# Nanobody variants against a Rhizobium DUF982 protein

The target was a DUF982 domain-containing protein from Rhizobium.

Target sequence: MNQERVEFSEFILWEVPVFIRIGSGVRETIDGPREALEHLLNRWPAERGQQYESAKAACRLSVQHYGSLEEARDSFLSAAREAGVLA

Starting nanobody, numbered sequentially along the chain: QVQLQESGGGLVQAGSSLRLACAATGSGVILGAAGWYRQAPGKQRGMVAIITSGGYTAYADSVKGRFTISRDNAKNTVYLQMNSLKPEDTATYYCHARIIFGDDPDGTVGKYWGQGTQVTVSS

Here is the predicted structure of the unmutated complex.
Amino acid sequence: MNQERVEFSEFILWEVPVFIRIGSGVRETIDGPREALEHLLNRWPAERGQQYESAKAACRLSVQHYGSLEEARDSFLSAAREAGVLA
Amino acid sequence: QVQLQESGGGLVQAGSSLRLACAATGSGVILGAAGWYRQAPGKQRGMVAIITSGGYTAYADSVKGRFTISRDNAKNTVYLQMNSLKPEDTATYYCHARIIFGDDPDGTVGKYWGQGTQVTVSS
């Protein structure tokens, strides 16, 4: 693991953010896999299917500097669509 | 039209503090992820600090513990608090930000640079 690169890779951002709305809340801008994972783990709706599990795995890998940044975005989009929170 | 307006630069002595501000102006715009970059003469522009829409931050090693990036979403403004300034912090500081237009799922995102504000730190 490259110690000098950790801070930048934690904030590698998707070129286009994903917009979600949880319940009756405001529309939130999710800029990358770290913010996406936080929502999946701590703030996600109770209806959780295969796309939710796939998105957690993909975003977790991306935060750990593995996997494709755009695959993580695609997985998060699919999970947001599955949960009906895509805004 | 959208512009990023930087302020807060100046000439200060080493050990001093400065607070830079970068305000996004324009009707109906939302400040997304933003950051501060700096360029000294003869050097390439380098990252200083980044803050995401959700408030996560990252810093260049050379400024950790001394600089703090923050945001005020009500004012569409990002700040850089620079403490314990050193002569090697002398540079032109640039704001870079994503600006979100509209609120539908296919919302448009633009990327903008400010014009730069000079920070000069003397011994």
């Amino acid at each position: 693991m490259n110690q000098e690169r950790v801070e930048f890779s934690e904030f590698i951002l998707w070129e286009v953010p994903v917009f979600i709305r949880i319940g009756s809340g405001v529309r939130e801008t999710i800029d990358g896999p770290r913010e996406a994972l936080e929502h999946l783990l701590n703030r996600w709706p109770a209806e959780r299917g295969q796309q939710y599990e796939s998105a957690k795995a993909a975003c977790r890998l991306s935060v750990q500097h593995y996997g494709s940044l755009e695959e993580a975005r695609d997985s998060f989009l699919s999970a947001a669509r599955e949960a009906g929170v895509l805004a | 039209q959208v512009q990023l307006q930087e302020s807060g630069g100046g000439l200060v002595q080493a050990g001093s503090s400065l607070r830079l501000a970068c305000a996004a102006t324009g009707s109906g715009v939302i400040l997304g992820a933003a950051g501060w970059y700096r360029q000294a003469p003869g050097k390439q522009r380098g990252m200083v600090a980044i803050i995401t829409s959700g408030g996560y931050t990252a810093y260049a090693d050379s400024v950790k513990g001394r600089f703090t990036i923050s945001r005020d979403n009500a004012k569409n403004t990002v700040y850089l608090q620079m403490n314990s300034l050193k002569p090697e912090d002398t540079a032109t500081y640039y704001c870079h930000a994503r600006i979100i237009f509209g609120d539908d799922p296919d919302g448009t995102v633009g990327k903008y640079w400010g014009q730069g504000t000079q920070v000069t730190v003397s011994s």

All structures and outcomes were computed, so the rankings reflect predictions rather than measured affinities.

## 1. Binder positions 54 and 107

The first variant had proline in place of Gly54 (CDR2) and phenylalanine in place of Gly107 (CDR3). The Gly54 backbone had hydrogen-bonded to target Glu35, while Gly107 had grazed target Phe19. The variant ranked worse than the starting design, which remained the baseline. No reliable binding arrangement emerged. Proline lacks a backbone NH and may have disrupted the bond, although its effect was not isolated.

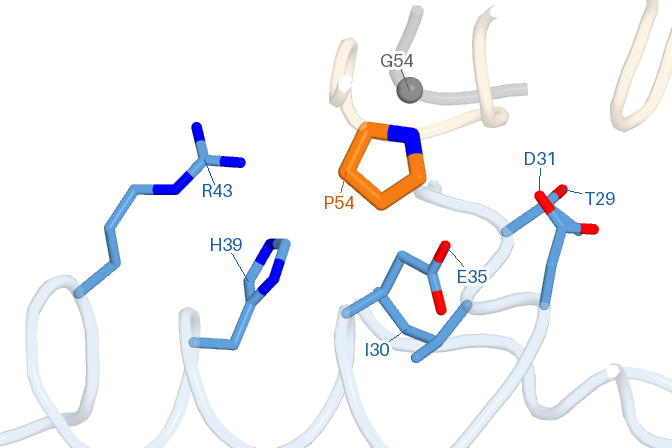
Proline in place of Gly54 near target Asp31 and Glu35, with the old side chain gray, the new one orange and target residues blue. In every panel, a dashed line is a polar contact in that particular model; the text goes by what most predictions agree on, which may be fewer bonds.

## 2. Binder positions 54 and 107

Arginine was introduced in place of both Gly54 and Gly107, the neighbors of target Glu35 and Phe19. Binding was predicted to be worse, and the baseline stood. The complex again could not be modelled with confidence, suggesting that at least one site had little room or needed glycine's flexibility.

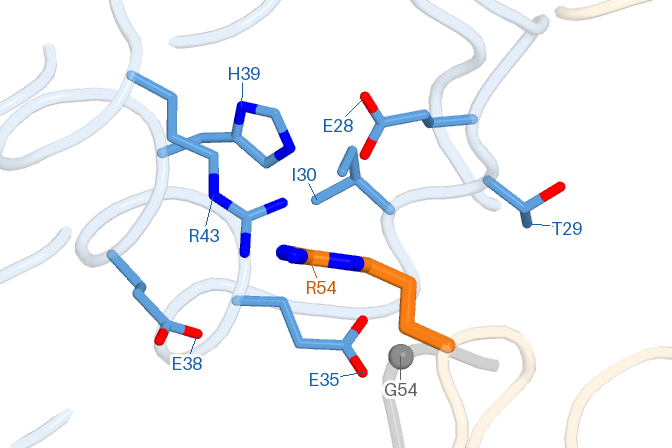
Arginine in place of Gly54, with target Glu35, Glu38 and His39.

## 3. Binder position 58

This variant carried asparagine in place of Ala58 (CDR2), which had rested against target Phe11. It ranked about level with the baseline and was not retained. The binder shifted, and Asn58 hydrogen-bonded to target Ser9, perhaps offsetting the lost nonpolar contact.

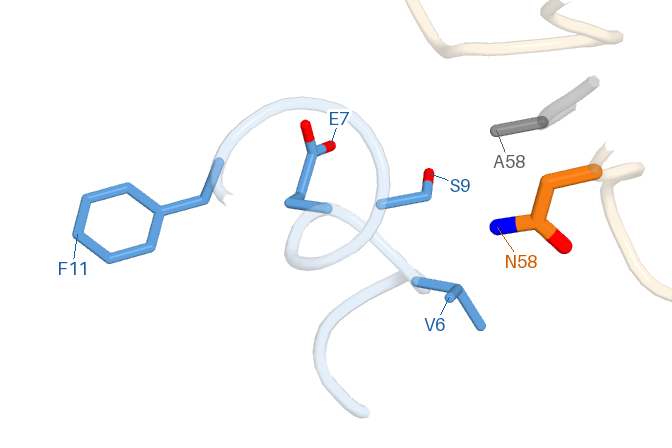
Asparagine in place of Ala58, with target Ser9 and Phe11.

## 4. Binder positions 56 and 102

The changes were arginine in place of Tyr56 (CDR2) and phenylalanine in place of Gly102 (CDR3). Tyr56 had lain against target Arg34 and Glu35, and Gly102 had brushed target Arg27. The variant came out ahead in the prediction and became the baseline.

Arg56 contacted target Phe11 and Arg34 and formed a salt bridge with Glu35, which may have outweighed repulsion from Arg34. Phe102 had no consistent partner, although a contribution from it could not be excluded. The binder shifted, gaining contacts with target Phe8, Glu10 and Val16, while its Thr52 lost a hydrogen bond to Glu35 and its Val109 left Pro17.

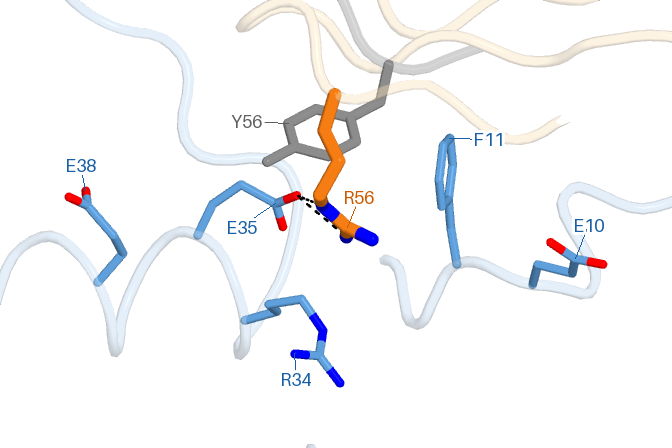
Arginine in place of Tyr56, with target Phe11, Arg34 and Glu35.

## 5. Binder position 100

Lysine was tested in place of Ile100 (CDR3), which had contacted target Pro17 and Phe19. The predicted effect was strongly negative, and the change was dropped. The binder's placement became uncertain, plausibly because a charged side chain was a poor match for this hydrophobic patch.

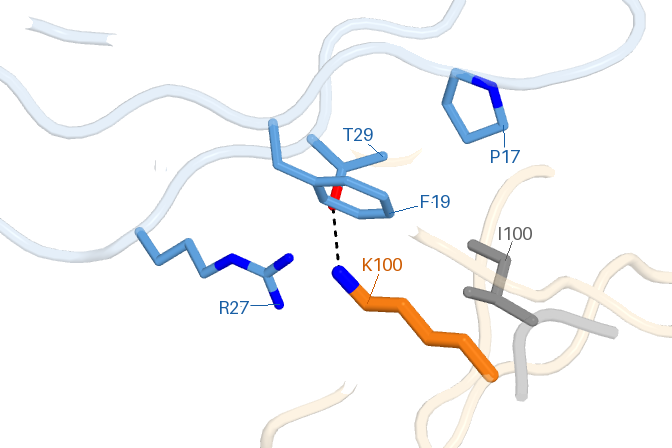
Lysine in place of Ile100, with target Pro17 and Phe19.

## 6. Binder position 33

The next variant had proline in place of Ala33 (CDR1), which had touched target Phe8. The change was predicted to boost binding and entered the baseline. Pro33 kept that contact and also reached target Leu13 and Asp31. Its ring probably filled the space more completely and may have stiffened the loop.

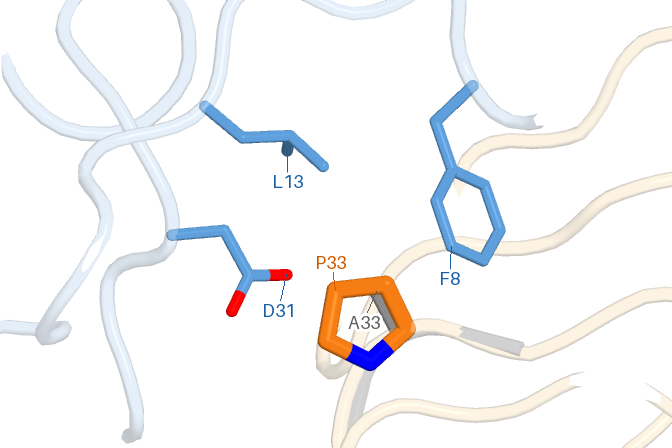
Proline in place of Ala33, with target Phe8, Leu13 and Asp31.

## 7. Binder position 98

Serine was introduced in place of Arg98 (CDR3), which had lain along target Leu13 and hydrogen-bonded to the Trp14 backbone. The variant ranked far worse and was discarded. It yielded no dependable model of the complex. Serine was probably too short to reproduce either interaction.

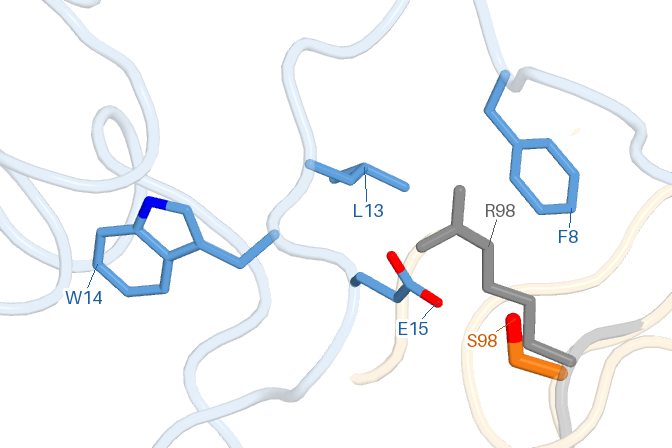
Serine in place of Arg98, with target Leu13 and Trp14.

## 8. Binder positions 56 and 102

This variant combined serine in place of Arg56 with glutamate in place of Phe102. Arg56 had contacted target Phe11, Arg34 and Glu35, and Phe102 by now leaned on target Arg27. It came out far behind in the prediction, leaving the baseline unchanged.

Ser56 kept only the Phe11 contact, and Glu102 hardly reached Arg27 despite their opposite charges. Binder Thr52 regained its bond to Glu35, and binder Pro105 met Phe19. These gains apparently could not make up for the lost salt bridge and packing.

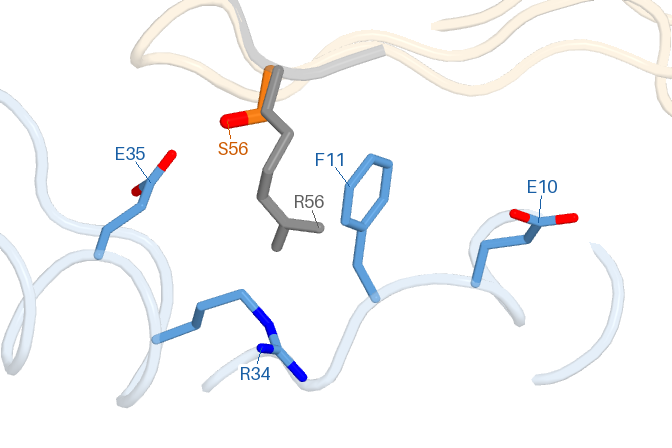
Serine in place of Arg56, with target Phe11, Arg34 and Glu35.

## 9. Binder positions 34 and 96

The changes were tyrosine in place of Ala34 (CDR1) and valine in place of His96 (CDR3). Ala34 had lightly touched target Phe8, while His96 sat against Glu7 and Phe8. The pair was predicted to diminish binding sharply and was not kept. The binding geometry was unresolved; crowding by tyrosine or loss of the histidine contacts could have been responsible.

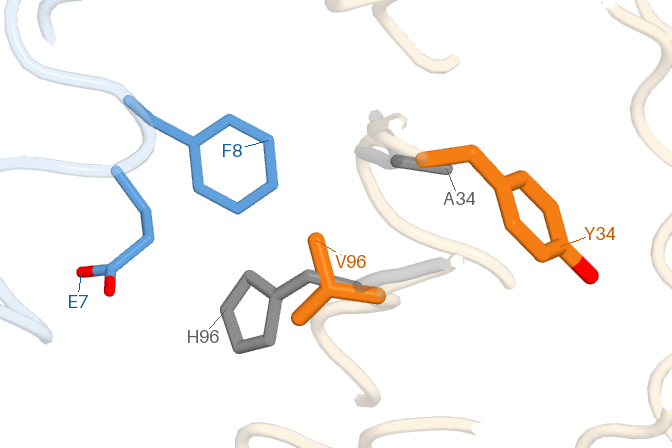
Valine in place of His96 and tyrosine in place of Ala34, overlaid on the baseline complex beside target Glu7 and Phe8.

## 10. Binder positions 54 and 98

Aspartate in place of Gly54 accompanied lysine in place of Arg98. Gly54 now only skimmed target Asp31, while Arg98 engaged Leu13 and the Trp14 backbone. The variant ranked far worse, and the baseline was retained. No trustworthy arrangement was obtained. Asp54 may have been repelled by Asp31, or lysine, although still positive, may have lacked arginine's reach and hydrogen-bonding geometry.

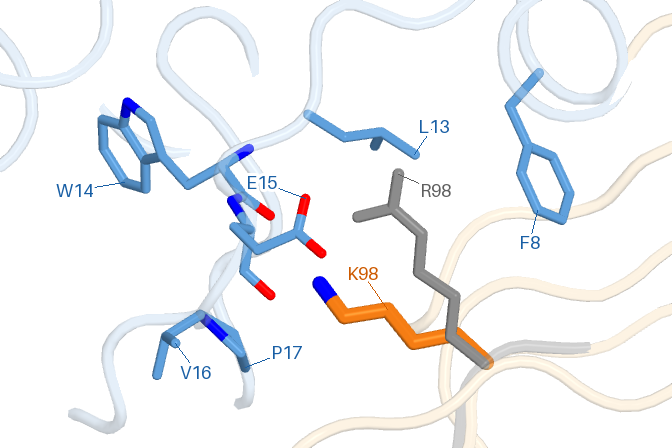
Lysine in place of Arg98, overlaid on the baseline complex beside target Leu13 and Trp14.

## 11. Binder position 50

Tyrosine was tested in place of Ile50 (CDR2), which had nestled against target Phe8 and Phe11. The variant was predicted to bind much worse and was set aside. Tyr50 contacted both rings, but the binder shifted. Its Met47 gained Phe8, while Pro33 lost Phe8, Ala58 lost Glu10 and His96 lost Glu7. The larger side chain probably disturbed the surrounding fit.

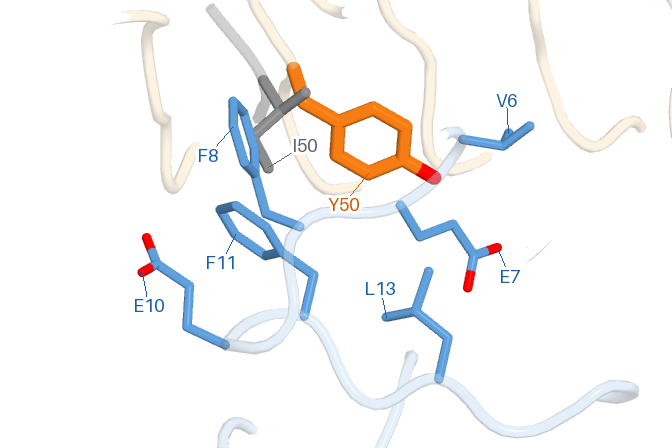
Tyrosine in place of Ile50, with target Phe8 and Phe11.

## 12. Binder positions 50 and 98

This variant had valine in place of Ile50 and histidine in place of Arg98. The original residues had engaged target Phe8 and Phe11, and Leu13 and Trp14, respectively. The predicted effect was strongly negative, so neither change was kept.

Val50 retained both aromatic partners, and binder Met47 reached target Glu10. His98 touched Phe8 but lost Leu13 and the backbone bond. That loss was a plausible cause, given the result with serine, although valine may also have fitted less snugly.

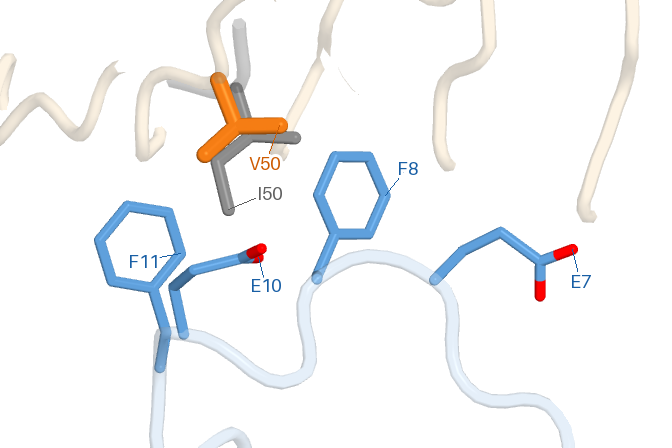
Valine in place of Ile50, with target Phe8 and Phe11.

## 13. Binder positions 34 and 51

The changes were glycine in place of Ala34 and methionine in place of Ile51 (CDR2), which had made marginal contact with target Phe8 and Phe11, respectively. The variant came out far behind in the prediction and was dropped. Both contacts stayed marginal, while binder Arg98 gained Phe8 and framework Trp113 lost target Glu7. These small differences did not readily explain the outcome.

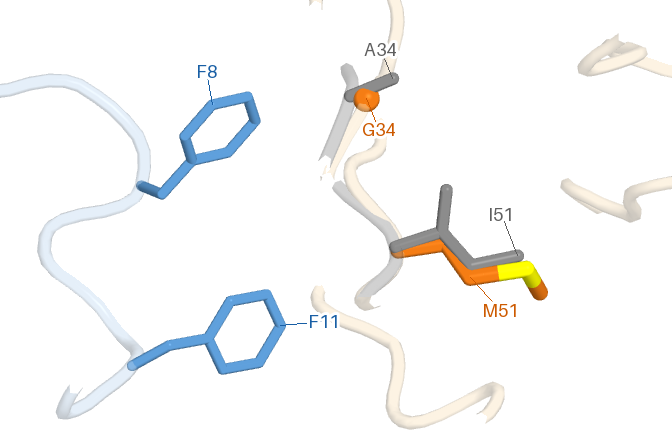
Glycine in place of Ala34 and methionine in place of Ile51, with target Phe8 and Phe11.

## 14. Binder positions 107 and 111

Valine in place of Gly107 was combined with arginine in place of Lys111 (CDR3). Gly107 had grazed target Val16, while Lys111 had touched target Glu4 and formed a salt bridge with Glu15. The variant was predicted to bind far better and became the baseline.

Val107 settled against Val16 and Phe19, and Arg111 kept the salt bridge but left Glu4. Fuller coverage of the hydrophobic patch was a likely explanation, although neither change was tested alone.

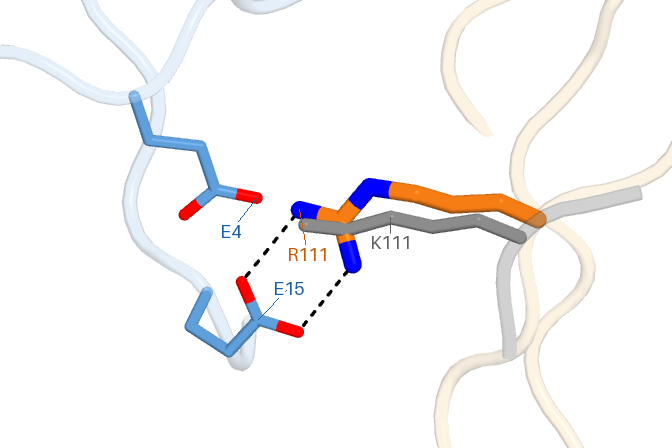
Arginine in place of Lys111, with target Glu4 and Glu15.

## 15. Binder position 106

Glycine was introduced in place of Asp106 (CDR3), which had no persistent target contact. The predicted effect was neutral, and aspartate was kept. Gly106 also stayed clear of the target, consistent with a position outside the interface.

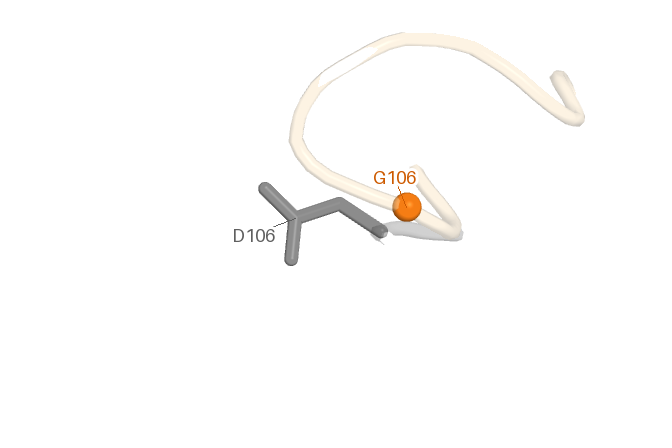
Glycine in place of Asp106, with no target residue near enough to be drawn.

## 16. Binder positions 35 and 50

This variant carried asparagine in place of Gly35 (CDR1) and leucine in place of Ile50. Gly35 had brushed target Phe8, and Ile50 had contacted both Phe8 and Phe11. It ranked far worse and was not adopted.

Asn35 pressed against Phe8, while Leu50 kept only Phe11. The binder shifted: Pro33 lost Phe8, Ala58 lost Glu10, and framework Tyr37 lost its hydrogen bond to the target Glu7 backbone. Either added bulk or altered branching may have upset the fit.

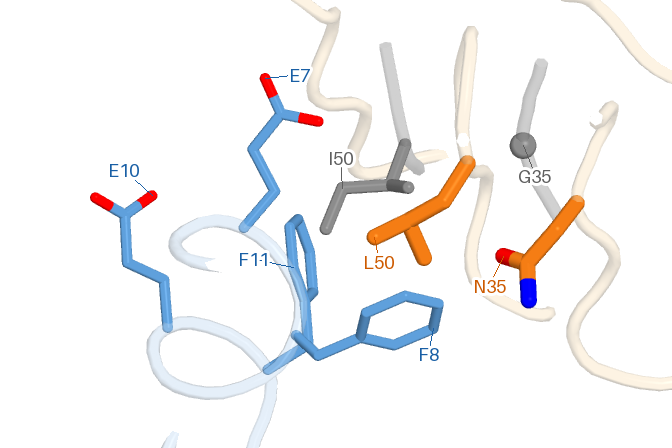
Leucine in place of Ile50 and asparagine in place of Gly35, with target Phe8 and Phe11.

## Final design and target preferences

Variant 14 was the best overall, carrying Pro33, Arg56, Phe102, Val107 and Arg111. It ranked far better than the starting design, with a confidently predicted interface.

Final sequence: QVQLQESGGGLVQAGSSLRLACAATGSGVILGPAGWYRQAPGKQRGMVAIITSGGRTAYADSVKGRFTISRDNAKNTVYLQMNSLKPEDTATYYCHARIIFFDDPDVTVGRYWGQGTQVTVSS

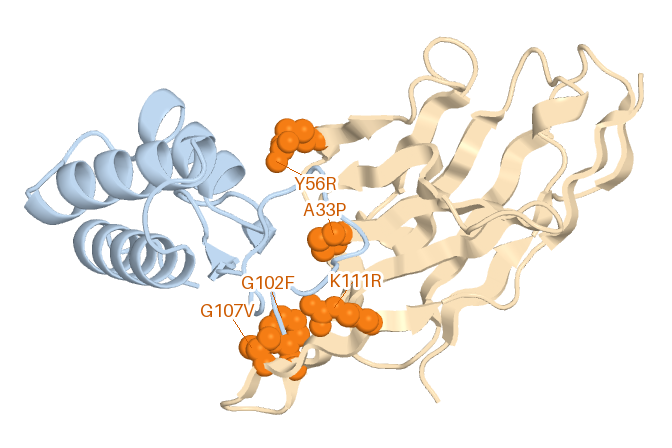
The final complex, with the target pale blue, the binder pale orange and side chains that differ from the start shown as orange spheres.

The predictions favored close-fitting nonpolar side chains on two target patches. Binder Pro33 and Ile50, supported by Thr52, Ala58 and His96, covered target Phe8, Phe11 and Leu13. Binder Ile100, Phe102 and Val107 covered target Val16, Pro17 and Phe19.

Around these patches, the favored design used long, positive side chains: Arg98 at the target Trp14 backbone, Arg56 at Glu35 and Arg111 at Glu15. Binder Ser53 and Tyr37 added hydrogen bonds to target Asp31 and the Glu7 backbone.

The predictions argued against lysine at binder position 100, tyrosine at 50 and serine at 98. Every variant that replaced Ile50, Arg98, Gly54 or Ala34 ranked worse, although most carried a second change, so the predictions tentatively favored leaving these residues intact.